Student: Which surface does this minibinder cover? Its target is a sigma factor from Eubacterium callanderi, possibly just one domain of it.

The target sequence: MKDERYKLVEKWVQKAQEGDQKAKEMLLLSFKPLMLSMVQKYVYNPSDYEDAGQDACCAFLESVRDFDPEASVYFHVFIRLRL

The 94-residue starting binder: SLYIVVTINVTGDVEDYESADAYIDDEEVMVLLYKQSDKKLSAVVLAEVEDADAEYEVKAVFYDEDGDELKTVDVTVDMKGEDSVAKTVDVTVN

Predicted structure:
């Protein structure tokens, strides 16, 4: 069902769900290019980037909280549907 | 756990860049590929490692749609006794 290479991200998601703050931080850093791409796509004025970035970060963390590790989709697919 | 995240930002003619593999000390590790445009992509290499006093050699290899190698980027990561390292590297290609 899932590629061994993508199990590390799901391991970190599970650690973050269990309260590991470092895992949460490293996940945010790993998906920062995706969040920046979404901000640039939907935000015209650069002065709004900080607020939009905070919104994307919150949505990402909610997605980490809500991810079901037993689901048939990988986290990196799941997150694109939610952002 | 000891975490490594290396972000490789590649600017230039990246239209043909379709996939990547990543390695730390020749062992395959996870890489996430984000193609922002025909001129810019990012590869994020993620791993857990075991030795906080070691340097690690991170390699990312980029391929076209036929599986032919287009580019290899090498990055050295020194944990410096920390439990995590986040490093960003900027690369320009033709």

Tutor: It lays its strands across a helical surface, where the target's nonpolar Leu8, Trp12, Met26, Phe31, Pro33 and Leu34 mix with the positively charged Arg5, Lys11 and Lys22. Every structure and binding effect we discuss is computed, not measured. Each design modifies the best one so far, called the parent.

Student: What does the substitution Met30Gln do to the binder?

Tutor: Computed binding holds steady, so the parent stays. This loop methionine rests against the target's Arg5, Tyr6, Leu8 and Val9. Glutamine still touches Val9 and hydrogen-bonds to the backbone of Leu8 and Val9, perhaps making up for the lost packing.

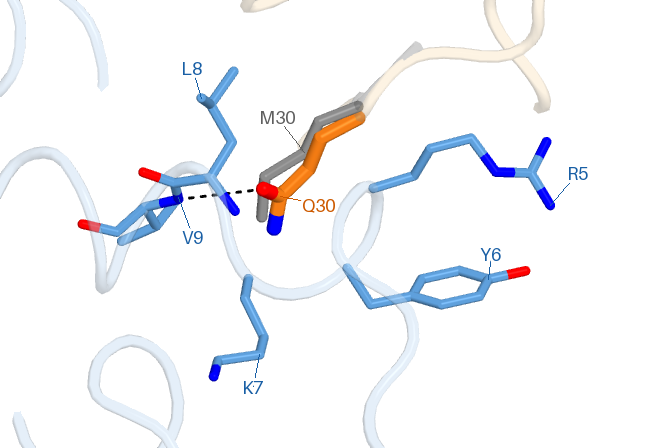
Met30Gln beside target Arg5, Tyr6, Leu8 and Val9, with the old side chain gray, the new one orange and target residues blue. Throughout, dashed lines are the polar contacts of just the one model drawn; the discussion ignores those that don't recur across predictions.

Student: And Met30Ala?

Tutor: It is expected to make little difference and is not kept. Of methionine's target partners, alanine retains only Arg5, which suggests that the long side chain adds little overall.

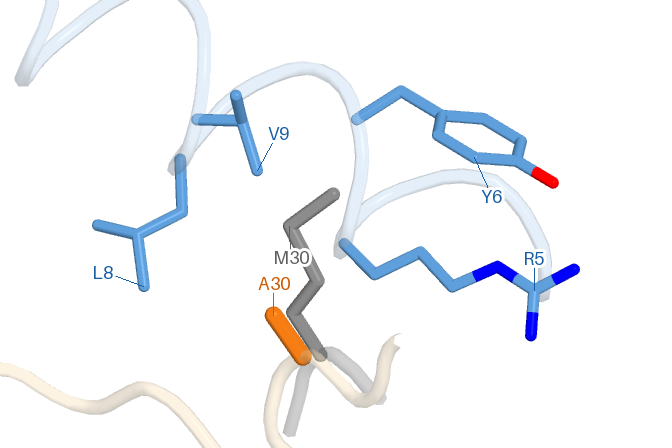
Met30Ala with target Arg5, Tyr6, Leu8 and Val9.

Student: What about Gln36Val?

Tutor: Computed binding goes up, and this becomes the parent. Local contacts hardly explain it: glutamine grazes the target's Pro33, and valine grazes Gln40. Elsewhere, the target's Arg80 gains a hydrogen bond to the backbone of binder Leu33 and contact with binder Tyr34, while binder Ser1 and Tyr3 lose hydrogen bonds. Valine favors strands, so it may help settle this one against the target.

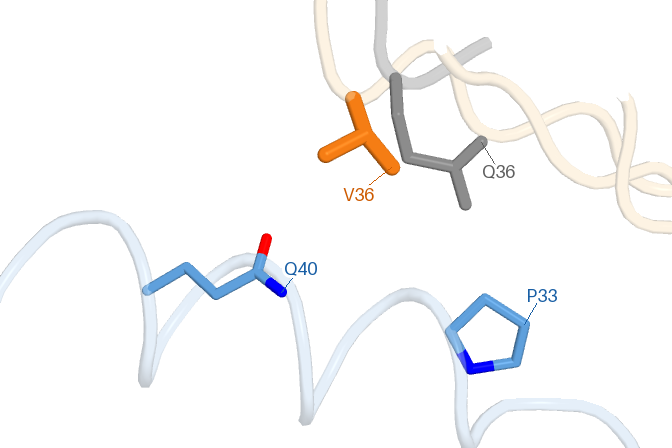
Gln36Val with target Pro33 and Gln40.

Student: How does Leu32Glu fare?

Tutor: It is expected to hurt this parent badly, so leucine stays. Leucine lies against the target's Phe31 and His76, whereas glutamate hydrogen-bonds to Tyr6 instead. The new Arg80 contacts vanish, as does the hydrogen bond from binder Tyr34 to the backbone of target Ser30. Introducing a charge seems to disturb the neighboring part of the strand.

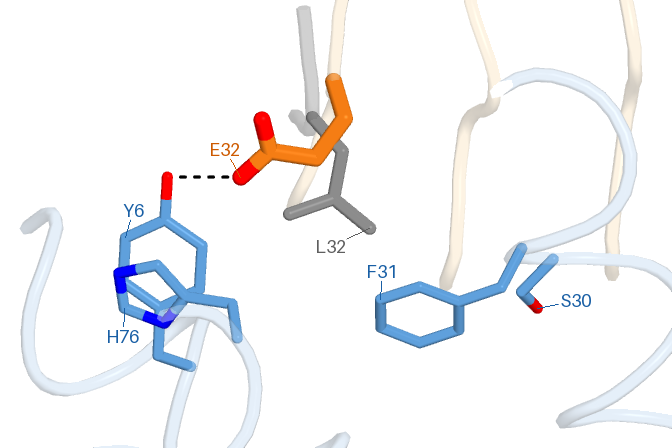
Leu32Glu with target Tyr6, Ser30, Phe31 and His76.

Student: What happens with Ala86Ser?

Tutor: Computed binding is essentially unchanged, and alanine remains. Serine meets the target's Leu29 more fully than alanine does, but closer contact brings no evident benefit.

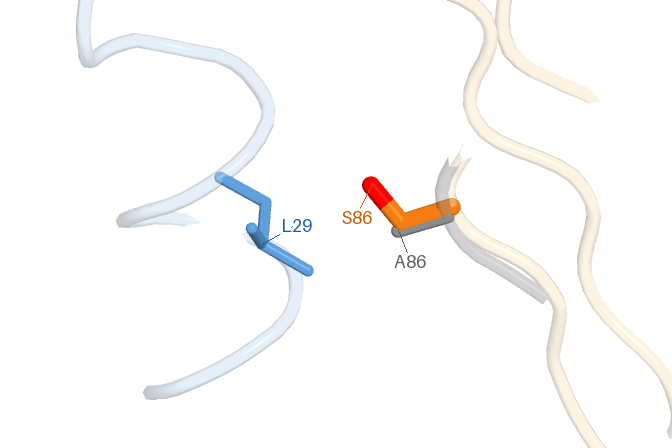
Ala86Ser beside target Leu29.

Student: And Tyr3Phe/Glu28Gly/Val36Leu/Leu46Ile together?

Tutor: Computed binding goes down, and the set is dropped. Binder positions 3 and 46 keep their partners, including the target's Leu8 and Trp12, and position 36 stays peripheral. Glycine gives up Glu28's salt bridge to target Arg5. That is a plausible cause, though this design does not isolate it.

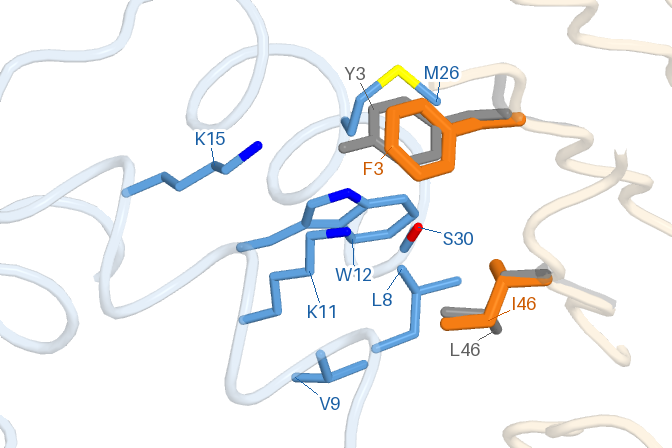
Tyr3Phe/Leu46Ile with target Leu8, Trp12 and Met26.

Student: What does Glu48Arg do?

Tutor: It sends computed binding sharply down, so the parent stands. Glutamate forms a salt bridge with the target's Lys11, while arginine only brushes Leu8. Reversing the charge probably replaces attraction to that lysine with repulsion.

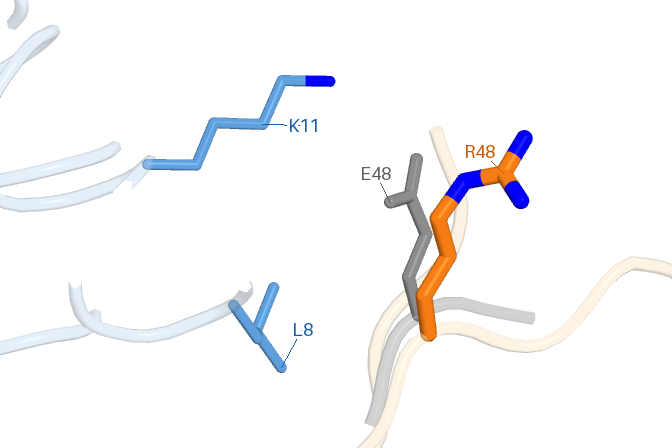
Glu48Arg with target Leu8 and Lys11.

Student: How about Tyr3Leu?

Tutor: That is expected to hurt, and tyrosine is retained. Its ring spans the target's Leu8, Trp12 and Met26, but leucine misses Leu8, and the binder also loses its contacts with target Arg80. A broad aromatic side chain may seat the sheet better.

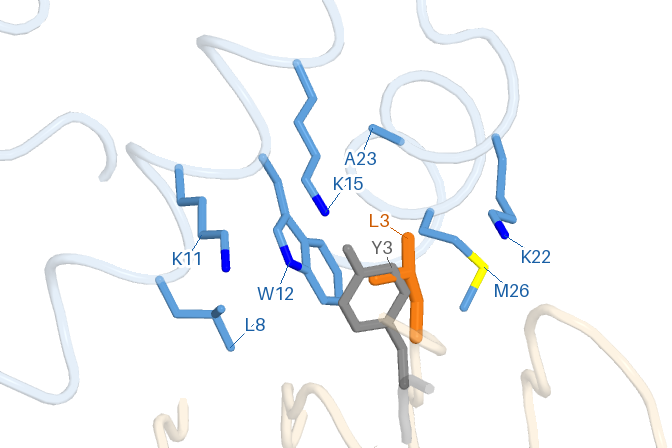
Tyr3Leu with target Leu8, Trp12 and Met26.

Student: What comes of Met30Leu/Tyr34Asp/Leu46Trp/Ala47Glu?

Tutor: Computed binding goes far down, and nothing is kept. The complex cannot be modelled reliably, so the new contacts are unknown. In the parent, Tyr34 covers the target's Pro33 and Leu34, and Leu46 meets its Leu8 and Trp12. Aspartate may suit the first nonpolar patch poorly and tryptophan may crowd the second, but neither can be singled out.

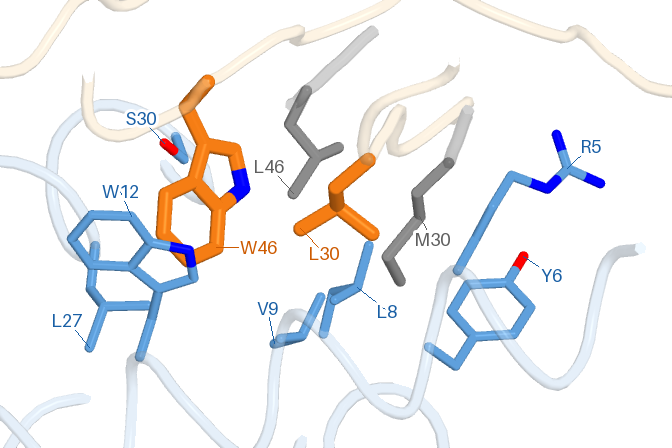
Met30Leu/Leu46Trp with target Arg5, Tyr6, Leu8, Val9 and Trp12.

Student: And Ser1Pro/Met30Leu/Leu46Val/Ser84Thr?

Tutor: The expected effect is neutral, leaving the parent in place. Binder position 1 has little contact either way. Leu30 lets go of target Val9, and Val46 loses target Leu8 but keeps Trp12. Threonine preserves serine's hydroxyl and its hydrogen bond to target Lys22. These mostly conservative changes appear tolerable together.

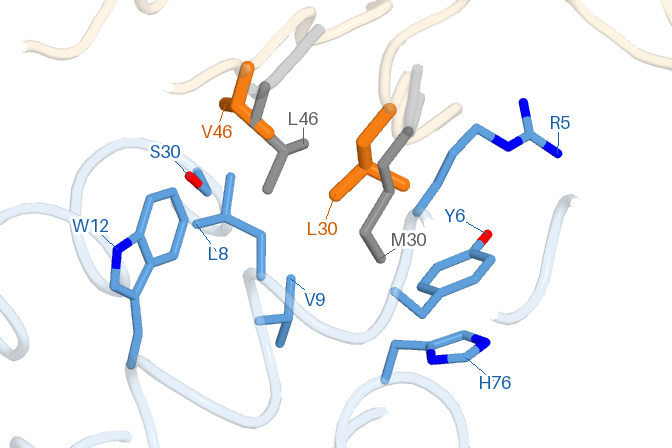
Met30Leu/Leu46Val with target Arg5, Tyr6, Leu8, Val9 and Trp12.

Student: What about Met30Gln/Tyr34His/Val36Phe/Ser84Ala?

Tutor: This combination is expected to hurt and is set aside. Histidine only skims the target's Pro33, Leu34 and Arg80, which tyrosine covers, and alanine cannot keep serine's hydrogen bond to target Lys22. New contacts from binder Gln30 and Phe36 apparently fail to compensate, though the blame cannot be assigned to one substitution.

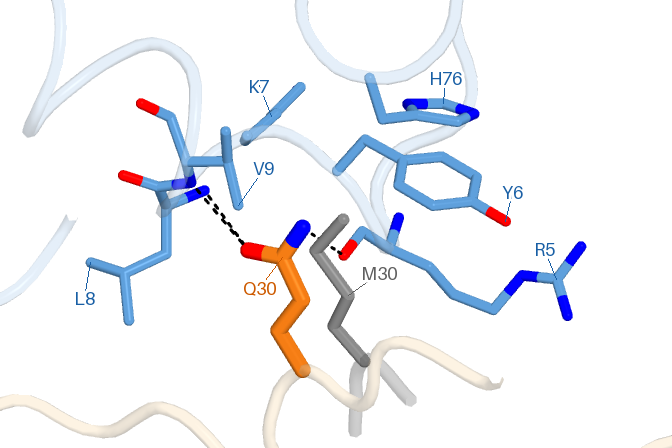
Met30Gln with target Arg5, Tyr6, Leu8 and Val9.

Student: How does Met30Gln/Tyr34Phe/Ala47Gly/Asp64Asn fare?

Tutor: Computed binding goes up, and all four substitutions enter the parent. Binder Phe34 lacks tyrosine's hydrogen bond to the backbone of target Ser30, but adds the target's Phe31 to its contacts with Pro33, Leu34 and Arg80. Binder Gln30 hydrogen-bonds to the backbone of target Val9, while positions 47 and 64 have little or no contact. A better nonpolar fit at 34 is plausible, but the gain belongs to the set.

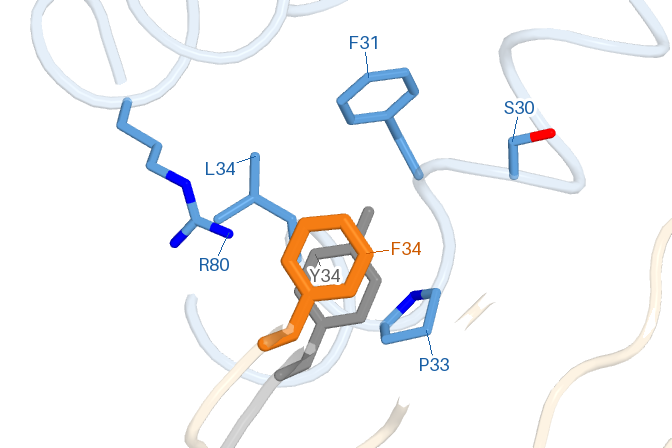
Tyr34Phe with target Ser30, Phe31, Pro33, Leu34 and Arg80.

Student: What does Leu32Glu do on this parent?

Tutor: Here it is expected to help, and it is carried forward. Glutamate gives up leucine's contact with target Phe31, but stays against His76 and forms a salt bridge with Arg80. In the earlier parent it pairs with target Tyr6 instead, so its value seems to depend on whether its surroundings let it reach the arginine.

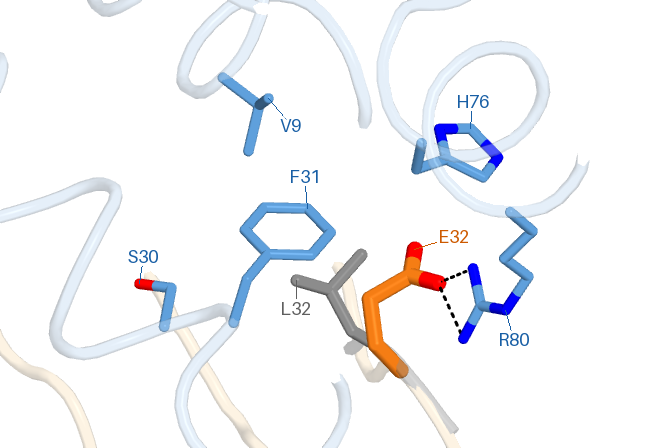
Leu32Glu with target Phe31, His76 and Arg80.

Student: And Phe34Tyr?

Tutor: Computed binding goes down steeply, so phenylalanine stays. Tyrosine keeps the target's Pro33, Leu34 and Arg80, but loses Phe31 without recovering the hydrogen bond to Ser30. Its hydroxyl may now be shielded from water with no partner. Both designs that pair binder Glu32 with Tyr34 fare poorly, suggesting that these positions are coupled.

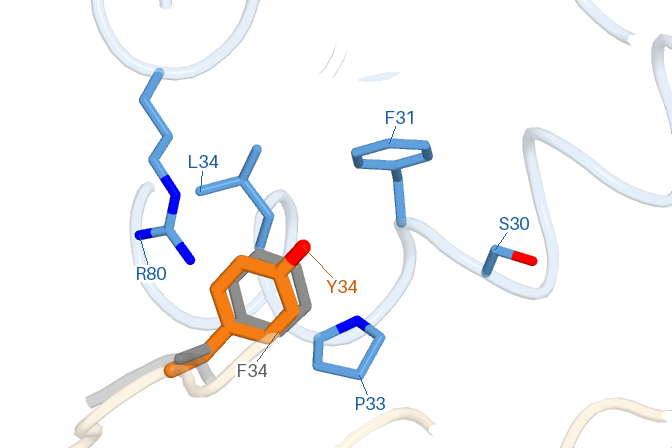
Phe34Tyr with target Ser30, Phe31, Pro33, Leu34 and Arg80.

Student: What happens with Thr7Leu/Glu28Tyr/Val44Ile/Leu46Tyr?

Tutor: They are expected to hurt greatly and are discarded. No trustworthy arrangement of the complex emerges, so any explanation is tentative. Tyrosine cannot reproduce binder Glu28's salt bridge to target Arg5, and larger side chains at 7, 44 and 46 might overfill the space facing the target's Pro33 and Trp12.

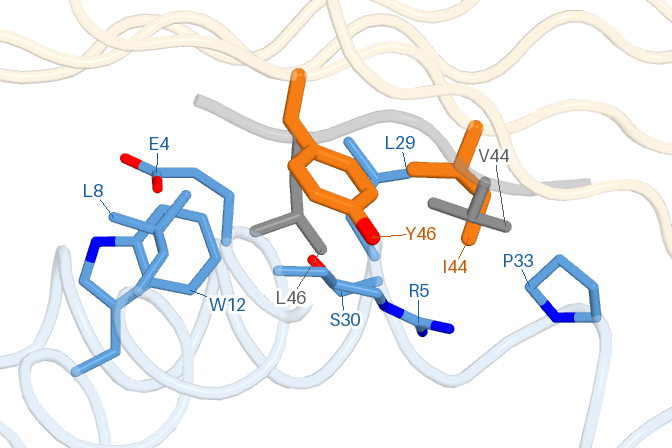
Val44Ile/Leu46Tyr with target Leu8, Trp12, Ser30 and Pro33.

Student: And Tyr3Arg/Glu28Leu/Leu33Tyr/Leu46Phe?

Tutor: Computed binding goes down a long way, and the parent is unchanged. Binder Arg3 gains a salt bridge to target Asp20, and Phe46 reaches target Ser30 and Phe31, but both lose target Leu8. Binder Tyr33 keeps the backbone hydrogen bond to target Arg80. However, Leu28 forfeits the salt bridge to target Arg5, and binder Asp83 and Ser84 lose their polar links to target Lys22. Together, the losses presumably outweigh the gains.

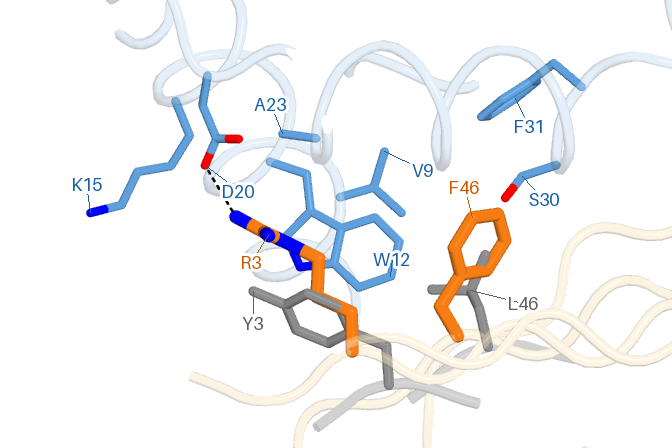
Tyr3Arg/Leu46Phe with target Val9, Trp12, Asp20, Ser30 and Phe31.

Student: Which design is best overall?

Tutor: The one carrying Met30Gln/Leu32Glu/Tyr34Phe/Gln36Val/Ala47Gly/Asp64Asn. Its computed binding is far above that of the starting binder, and its interface is predicted with confidence.

Its sequence: SLYIVVTINVTGDVEDYESADAYIDDEEVQVELFKVSDKKLSAVVLGEVEDADAEYEVKAVFYNEDGDELKTVDVTVDMKGEDSVAKTVDVTVN

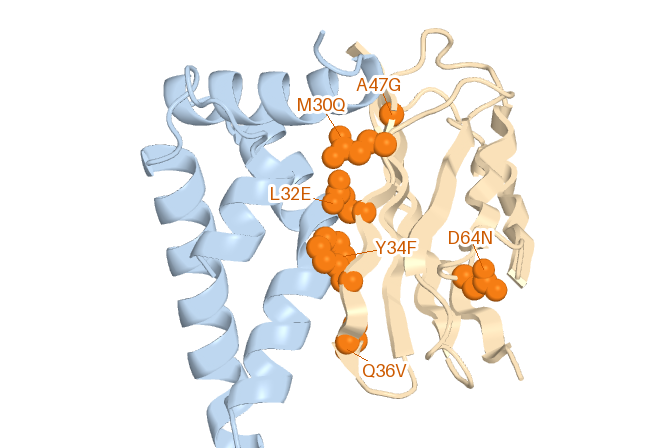
The whole final complex, with the target pale blue, the binder pale orange and side chains that differ from the start as orange spheres.

Student: So what does this target want from a binder?

Tutor: The predictions favor a nonpolar sheet face supported by acidic side chains. They prefer an aromatic residue at binder position 3, over the target's Leu8, Trp12 and Met26, and phenylalanine at 34, against its Phe31, Pro33 and Leu34. A modest aliphatic residue at 46 suits target Trp12. Valine at 36 is favored over glutamine, perhaps for the strand's sake.

Around that face, the best model pairs binder Glu28 with target Arg5, Glu48 with Lys11, Asp83 with Lys22 and Glu32 with Arg80. A hydroxyl at binder position 84 also reaches target Lys22, while position 30 accepts varied side chains.

The predictions argue against arginine at 48, leucine at 3 and tyrosine at 34 alongside Glu32. Removing Glu28 or placing an aromatic residue at 46 also looks unfavorable, though that evidence comes only from combined substitutions.